A binder for this SnoaL-like domain-containing protein from Bacteroidota faced a mixed surface. Acidic and polar side chains, which are costly to strip of water, shared the site with hydrophobic strand residues and exposed backbone.

The target sequence: METMNLPEVVSELVKAQNRHDSIVYANCFAETAVVVDEGQTYNGRTEIERWIKNANENYKIIMKPVRYTETGLTGVLSAEVSGSFDGSPLVLHYHLVFIDGFIQSLKVSI

The starting binder, an antibody Fv: VH: EVTLKESGPALVKPTQTLTLTCTFSGFSLSDGDFQAGWIRQPPGKALEWLANIDVDDNKDYNPSLKNRLTISKDTSKNQVVLTMTNMDPVDTATYYCARGLYGLLIVWGQGTMVTVSS VL: DIQMTQSPSSLSASVGDRVTITCLASEDIDRYLAWYQQKPGKAPKLLIYAAEYLLSGVPSRFSGSGSGTDYTLTISSLQPEDFATYYCQQVYTVPYTFGGGTKVEIK

Co-folded model of the target and the binder:
């Protein structure tokens, strides 16, 4: 198994996603963090926790990292995302901005 | 397995309003994230994107047709509805509904042919 | 609006041939490009998304490449079931425009 060199907070995000642990997932984000997914914006840990909890309940998402690239305080995680949605699995790109070891923003795209 | 089926009139007269319905099976429109859209294809011609709607009722329209199009959803009937006003013979086409994520059109209906003629 | 120019508009090929279809965007679409296959009388089927990724179940003989404005769909060894019309679509910005299509016919 190939080991990917992920920042610690990103590695924790992937683990939390795959355990469907919405609380640990949200704690990877700064308190003022923002998630943008499918045109919707989620502000702060409470909304982010609810967002990922609903996604896990609806689709049982599993995330397999494929590639990670980083420039300064930004990173792009490319991951194969599977779940109970049509077209699964899809490769999605997680565009990350970091502050003090936390995720300050996340945008999910193809 | 999710399936989509378009329904509506096969023949419409010029100036009339077209209403098309996309009925979902195997998926509830009240259950989680989705995008649904409408695409048309005149006989022998290219595909043209018309409109999208998502679970939170965010809507996008083709700007060239913006004042003629309305997209909506009826979660109680598990349907997405397209209304197109002031129909013209150039609007003769097969109309498709499709479901997807992140702008992708993954599951398509079979299409319904709409002829606009006097 | 971003115009999508597909070439060729049609081509004739034999089973086993390598086929290449090109899609040119009028603006940079940052790899927000999808490829569809459509057979006569049928709805389109998504093959490739984000320029290069195959949708689950799509045969590995299909591949996509490109960046910026220039994108390519390749079929490495054409099979009888691949005779169809192929469309690109940009999903970068509204309106999500399609190319004019490329009809692949049996020689």
């Amino acid at each position: 198994m190939e080991t990917m060199n992920l920042p610690e907070v990103v590695s924790e995000l992937v683990k939390a996603q795959n355990r469907h642990d919405s609380i640990v997932y949200a704690n990877c984000f700064a308190e003022t963090a923002v998630v943008v997914d499918e045109g919707q914006t989620y502000n702060g840990r409470t909304e982010i926790e609810r967002w990922i909890k609903n996604a896990n309940e609806n689709y049982k998402i599993i995330m397999k990292p494929v590639r990670y690239t980083e420039t300064g305080l930004t990173g792009v995680l490319s991951a194969e995302v599977s779940g109970s949605f049509d077209g699964s699995p899809l490769v999605l790109h997680y565009h990350l901005v970091f502050i003090d070891g936390f995720i300050q923003s996340l945008k999910v795209s193809i | 397995e999710v399936t989509l089926k378009e329904s509506g009139p096969a023949l419409v007269k010029p100036t009339q309003t077209l209403t098309l319905t996309c009925t979902f099976s195997g998926f509830s429109l009240s259950d989680g994230d989705f995008q649904a859209g409408w695409i048309r294809q005149p006989p022998g011609k290219a595909l043209e994107w018309l409109a999208n709607i998502d679970v939170d009722d965010n809507k996008d329209y083709n700007p060239s047709l913006k004042n003629r199009l309305t997209i909506s959803k009826d979660t109680s009937k598990n349907q997405v509805v397209l209304t197109m006003t002031n129909m013209d013979p150039v609007d003769t086409a097969t109309y498709y509904c499709a479901r997807g994520l992140y702008g992708l059109l993954i599951v398509w209906g079979q299409g319904t042919m709409v002829t606009v003629s006097s | 609006d971003i115009q999508m120019t597909q070439s060729p508009s049609s081509l004739s090929a034999s089973v086993g041939d390598r086929v290449t279809i090109t899609c040119l965007a009028s603006e940079d679409i940052d790899r927000y490009l999808a490829w569809y296959q459509q057979k006569p009388g049928k709805a389109p089927k998504l093959l490739i998304y984000a320029a290069e990724y195959l949708l689950s179940g799509v045969p590995s003989r299909f591949s996509g490449s490109g960046s910026g404005t220039d994108y390519t769909l390749t079929i490495s060894s054409l099979q009888p079931e691949d005779f169809a019309t192929y469309y690109c679509q940009q999903v970068y910005t509204v309106p999500y425009t399609f190319g004019g299509g490329t009809k692949v016919e049996i020689k």

Residues are numbered sequentially along each chain, not by an antibody convention. All structures and binding outcomes here were computed, not measured in the lab.

The first step was light-chain Y53I, which I read as a large loss for predicted binding. In CDR-L2, Tyr53 had rested against the target's strand residues Val91 and His93. With isoleucine, the binder could not be placed reliably, so there were no new contacts to inspect. Perhaps a short, branched side chain could not cover the strand as a flat ring did. The starting design remained the current lead.

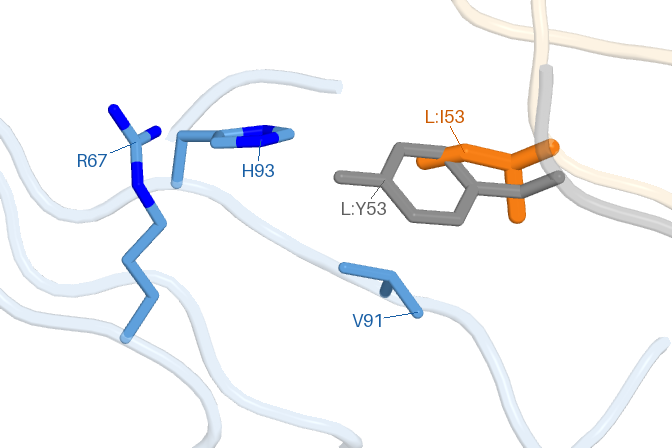
Light-chain Y53I is shown near target Arg67, Val91 and His93, with the old side chain gray, the new one orange and the target's residues blue. Here and below, any dashes link polar atoms that lie close in one sampled model; a bond that most other predictions lack is treated as absent in the text.

After heavy-chain D33Y, in CDR-H1, the binder was predicted to bind tighter. Asp33 had held a negative charge close to the target's Glu38. Tyrosine instead hydrogen-bonded to Glu38 and lay against both it and target Tyr59, keeping the backbone hydrogen bond to Tyr59. Trading repulsion for a polar partnership probably explained the gain. Light-chain Tyr32 also picked up contact with target Ser109, and the mutation was carried forward.

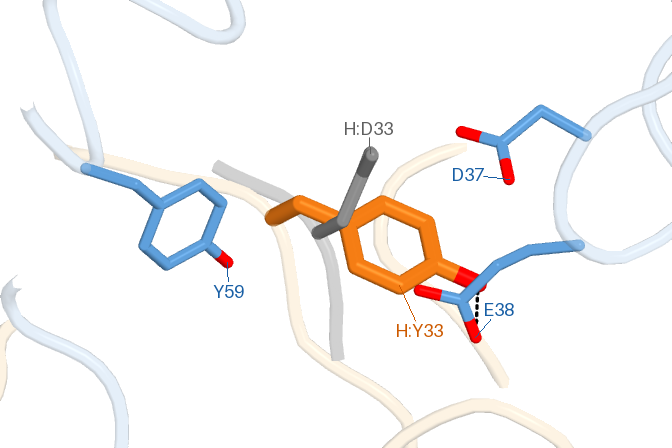
Heavy-chain D33Y is shown with target Asp37, Glu38 and Tyr59.

With light-chain Y32F introduced into CDR-L1, binding was expected to stay about the same. Phenylalanine lost the tyrosine's hydrogen bond to target Ser109 but still leaned on Ser109 and Ile110, suggesting that the hydroxyl mattered little. Elsewhere, heavy-chain Asp56 gained a hydrogen bond to target Gln40, and light-chain Tyr49 lost its packing against target Val91. The current lead kept Tyr32.

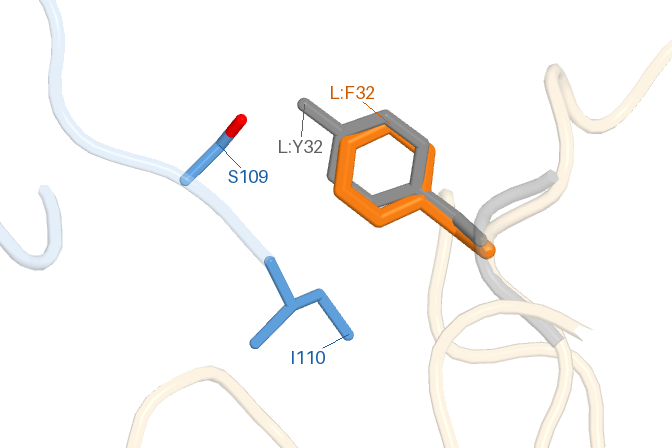
Light-chain Y32F is shown beside target Ser109 and Ile110.

The next step paired light-chain Y49K with light-chain Y53W, and the model estimated that they greatly diminished binding. Tyr49, a framework residue, had covered target Leu90 and Val91 and hydrogen-bonded to the Val91 backbone, while Tyr53 had met Val91 and His93. No dependable arrangement of the complex emerged, and this step alone could not divide the blame. Both mutations were dropped.

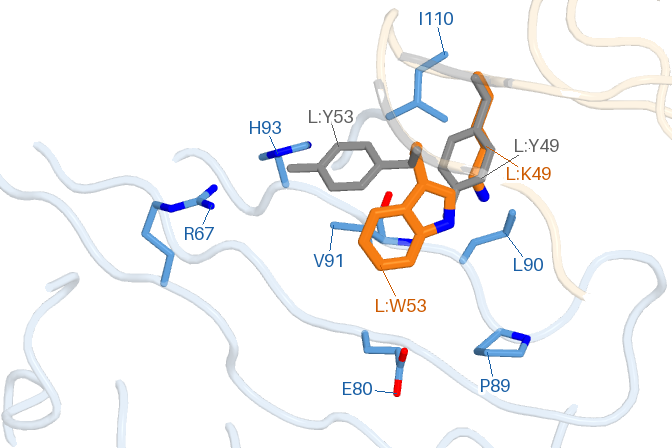
Light-chain Y49K and Y53W are laid onto the earlier design's pose, near target residues including Leu90, Val91 and His93.

Light-chain Y32G probably left the binder holding the target just as tightly, according to the prediction. Glycine gave up the hydrogen bond to target Ser109 and the packing against Ser109 and Ile110, making no lasting contact of its own. Together with the phenylalanine result, this suggested that a side chain can sit in an interface and contribute little. The mutation was not kept.

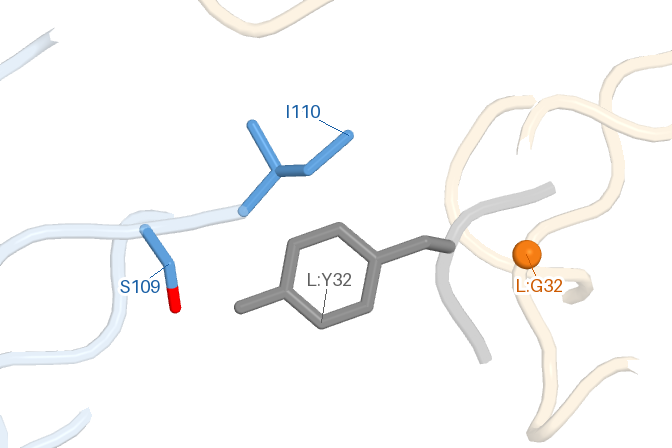
Light-chain Y32G is shown with target Ser109 and Ile110.

When heavy-chain G32I was introduced into the current lead, predicted binding improved. This CDR-H1 glycine had only grazed target Asn58 and Tyr59, and isoleucine merely brushed target Gln40, Tyr42, Trp51, Asn54 and Ala55. Its neighbours changed more: heavy-chain Asp31 gained packing and a hydrogen bond with target Tyr59, while heavy-chain Tyr33 gained a hydrogen bond to target Asp37 and lost its backbone bond to Tyr59. Farther off, heavy-chain Arg99 lost its salt bridge to target Asp86, and heavy-chain Ile106 left target Gly87. The benefit may therefore have come from resettling the loop. Ile32 was carried forward.

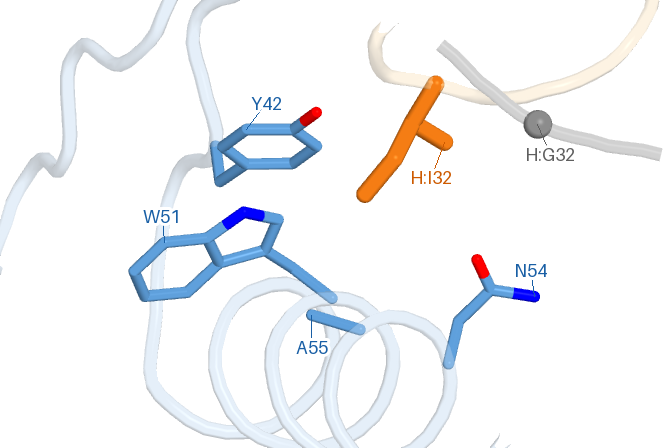
Heavy-chain G32I is shown near target Tyr42, Trp51, Asn54 and Ala55, with the old binder laid onto the new pose.

Heavy-chain D56S and light-chain L55F came together, and as I saw it they were a gain for modelled binding. In CDR-H2, serine hydrogen-bonded to target Gln40, where aspartate had simply rested against it. In CDR-L2, phenylalanine sat on target Gly87 as leucine had. The neighbouring light-chain Ser56 gained contact with Gly87 and a hydrogen bond to the target's Ser88 backbone. Heavy-chain Tyr102 reached target Leu90, while heavy-chain Val107 lost touch with target Asp86. Neither mutation was tested alone, so neither could claim the credit, and both were kept.

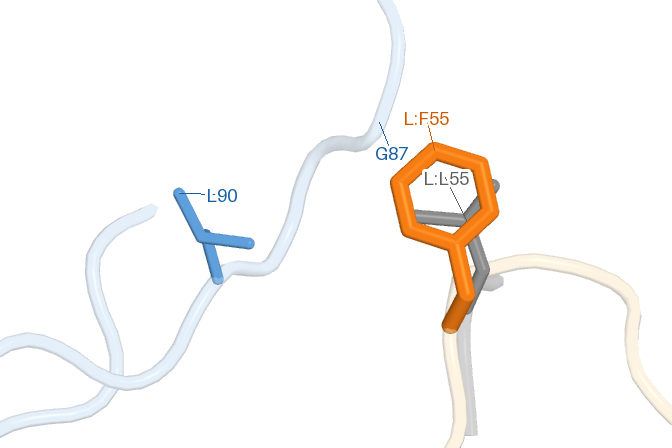
Light-chain L55F is shown with target Gly87 and Leu90.

After heavy-chain Q35R, the computed complex likely held together more tightly. The CDR-H1 glutamine had scarcely reached target Glu38, whereas the longer, positively charged arginine formed a salt bridge with it. That charge pairing was the plausible cause, although heavy-chain Val107 also regained contact with target Asp86. This variant became the current lead.

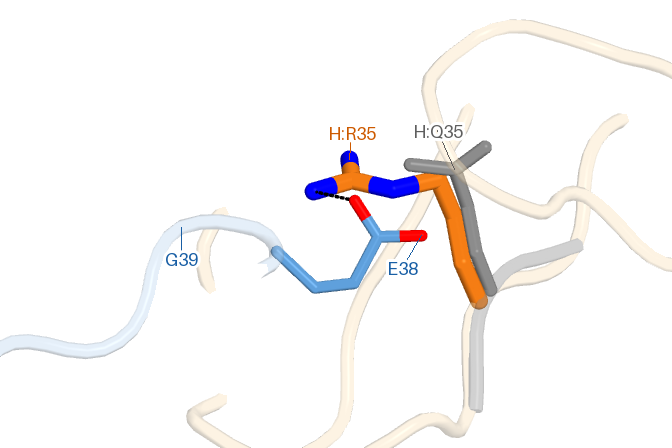
Heavy-chain Q35R is shown near target Glu38 and Gly39.

With heavy-chain S56N in place, binding was predicted to stay about level. Asparagine preserved the hydrogen bond to target Gln40 and added some packing against it, apparently to no advantage. Serine stayed.

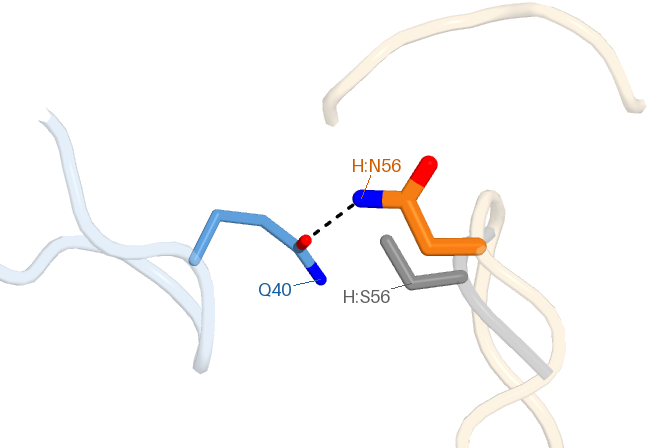
Heavy-chain S56N is shown beside target Gln40.

For heavy-chain F27V combined with light-chain Y49N, the model estimated diminished binding. In CDR-H1, valine lost the phenylalanine's faint contact with target Tyr59. Asn49 only skimmed target Leu90 and Val91 and lacked the tyrosine's hydrogen bond to the Val91 backbone. Heavy-chain Leu101 gained contact with target Phe85. The light-chain mutation removed more and seemed the likelier cause, but it was not isolated. Neither was kept.

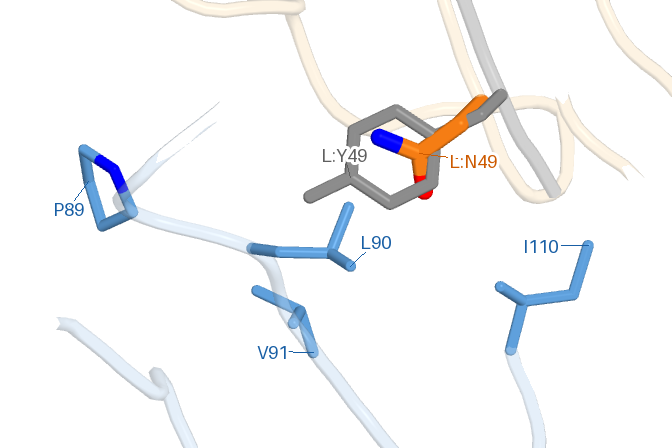
Light-chain Y49N is shown with target Pro89, Leu90, Val91 and Ile110.

Heavy-chain S56R probably left the modelled binder gripping just as tightly. Like asparagine, arginine hydrogen-bonded to target Gln40 and lay against it. Side chains of quite different size and charge had thus fared alike, perhaps because each supplied that bond. The current lead was unchanged.

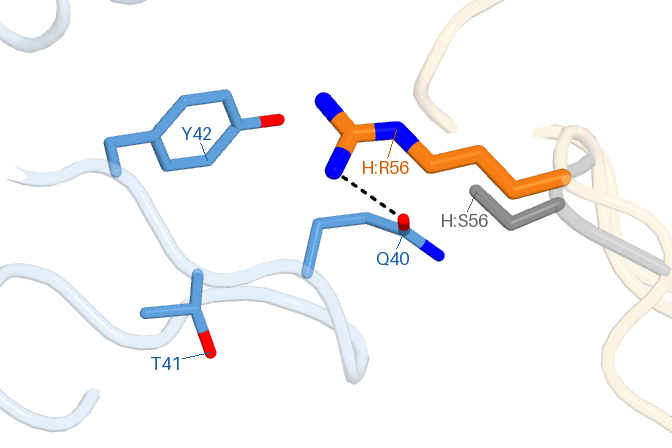
Heavy-chain S56R is shown near target Gln40, Thr41 and Tyr42.

When light-chain Y49V and light-chain S56Y were introduced together, predicted binding declined. Valine touched target Leu90 and Ile110 but lost both the packing and the backbone hydrogen bond at Val91. Tyr56 lay against target Gly87 and Ser88 without the serine's bond to the Ser88 backbone. Either loss could have been responsible, and the pair was set aside.

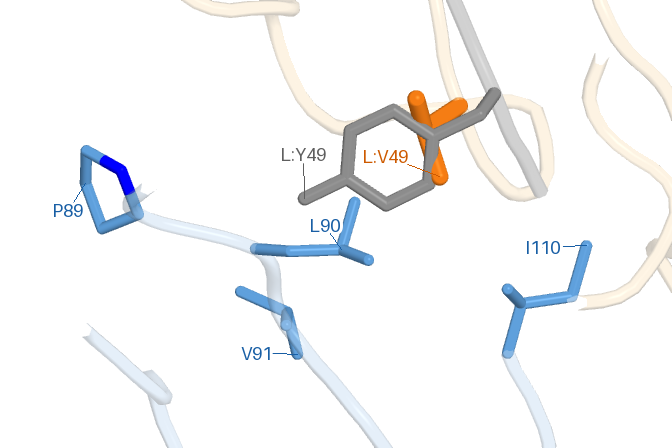
Light-chain Y49V is shown among target Pro89, Leu90, Val91 and Ile110.

Light-chain Y49D was, to my eye, a large loss for computed binding. Aspartate made only glancing contact with target Leu90 and Val91, and the bond to the Val91 backbone vanished. Light-chain Ser56 also slipped off target Gly87, though heavy-chain Leu101 met target Phe85. A short, charged group was presumably a poor substitute for a ring on this hydrophobic patch. Tyr49 remained.

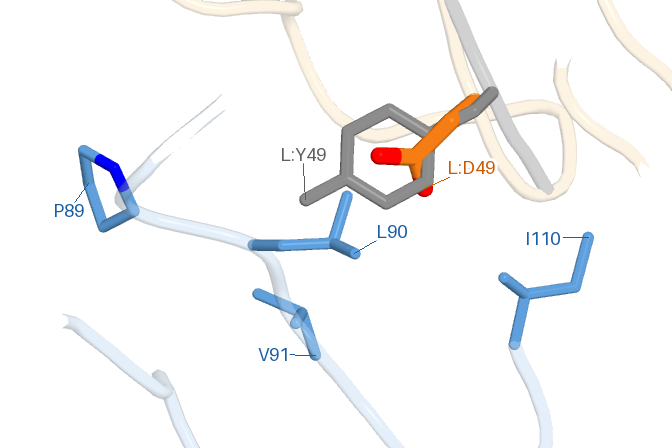
Light-chain Y49D is shown near target Pro89, Leu90, Val91 and Ile110.

After heavy-chain N58V, the binder was expected to bind as before. This CDR-H2 asparagine had only brushed target Gly39 and Gln40, and valine made no consistent contact, so there seemed little to lose. The mutation was not carried forward.

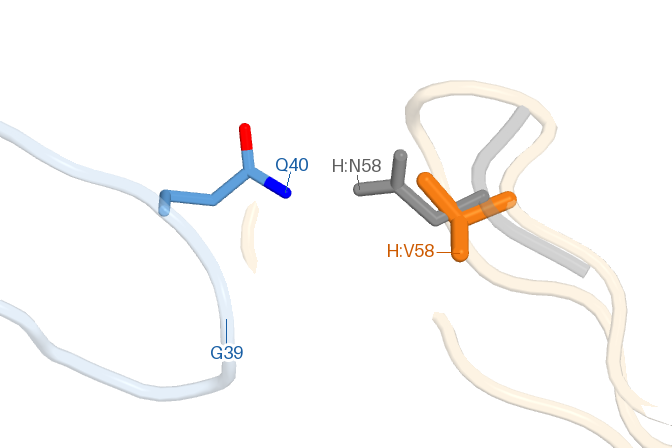
Heavy-chain N58V is shown with target Gly39 and Gln40.

With light-chain Y49K introduced alone, binding was predicted to weaken sharply. Lysine still lay against target Leu90 and found a hydrogen bond to the Pro89 backbone, but it lost both interactions with Val91. The new bond evidently could not replace them. This mutation might therefore have sufficed for the earlier loss alongside Y53W, leaving tryptophan's own effect unknown. The current lead stood.

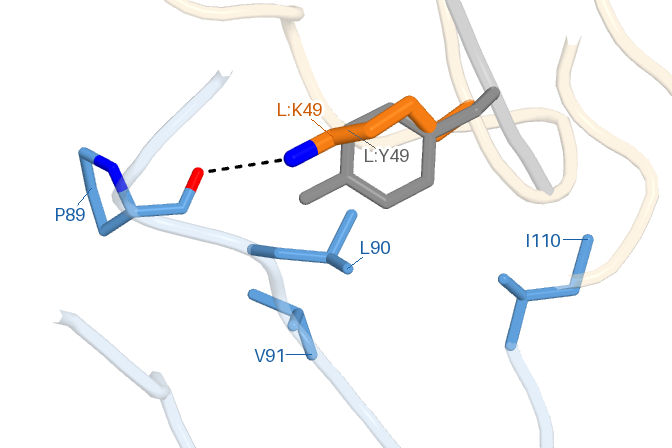
Light-chain Y49K is shown beside target Pro89, Leu90, Val91 and Ile110.

The best design of the series carried heavy-chain G32I, D33Y, Q35R and D56S with light-chain L55F. It was predicted to bind far better than the start, and its interface was modelled with confidence.

Its sequence: VH: EVTLKESGPALVKPTQTLTLTCTFSGFSLSDIYFRAGWIRQPPGKALEWLANIDVSDNKDYNPSLKNRLTISKDTSKNQVVLTMTNMDPVDTATYYCARGLYGLLIVWGQGTMVTVSS VL: DIQMTQSPSSLSASVGDRVTITCLASEDIDRYLAWYQQKPGKAPKLLIYAAEYLFSGVPSRFSGSGSGTDYTLTISSLQPEDFATYYCQQVYTVPYTFGGGTKVEIK

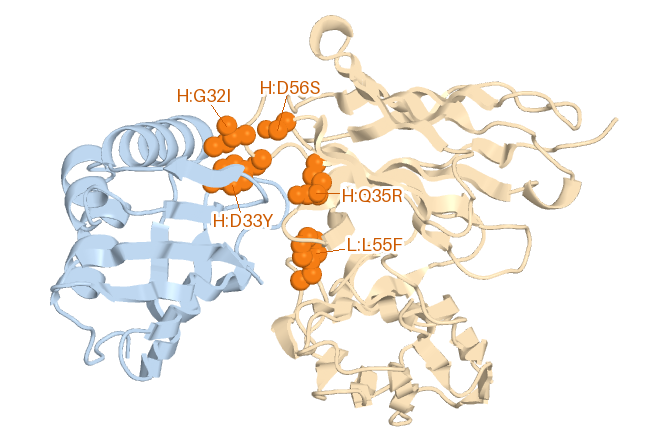
The whole final complex is shown with the target pale blue, the binder pale orange and the side chains that differ from the start as orange spheres.

Around the target's acidic Asp37 and Glu38, the predictions favored hydrogen-bond donors and positive charge: tyrosine at heavy-chain 33 and arginine at 35. They also preferred isoleucine to glycine at heavy-chain 32. Heavy-chain Tyr102 spanned those acids and the target's hydrophobic Leu92, Val108 and Ile110, though it was never varied. Serine, asparagine and arginine served about equally at heavy-chain 56, opposite target Gln40, and light-chain Phe55 was supported only jointly with heavy-chain Ser56.

Along the target strand from Leu90 to His93, the predictions favored tyrosines at light-chain 49 and 53, with Tyr49 supplying both a broad ring and a hydrogen bond to the Val91 backbone. Light-chain 32 and heavy-chain 58 tolerated the mutations tried. The choices they argued against were an acid beside target Glu38, isoleucine at light-chain 53, and replacing light-chain Tyr49, above all with a charged residue.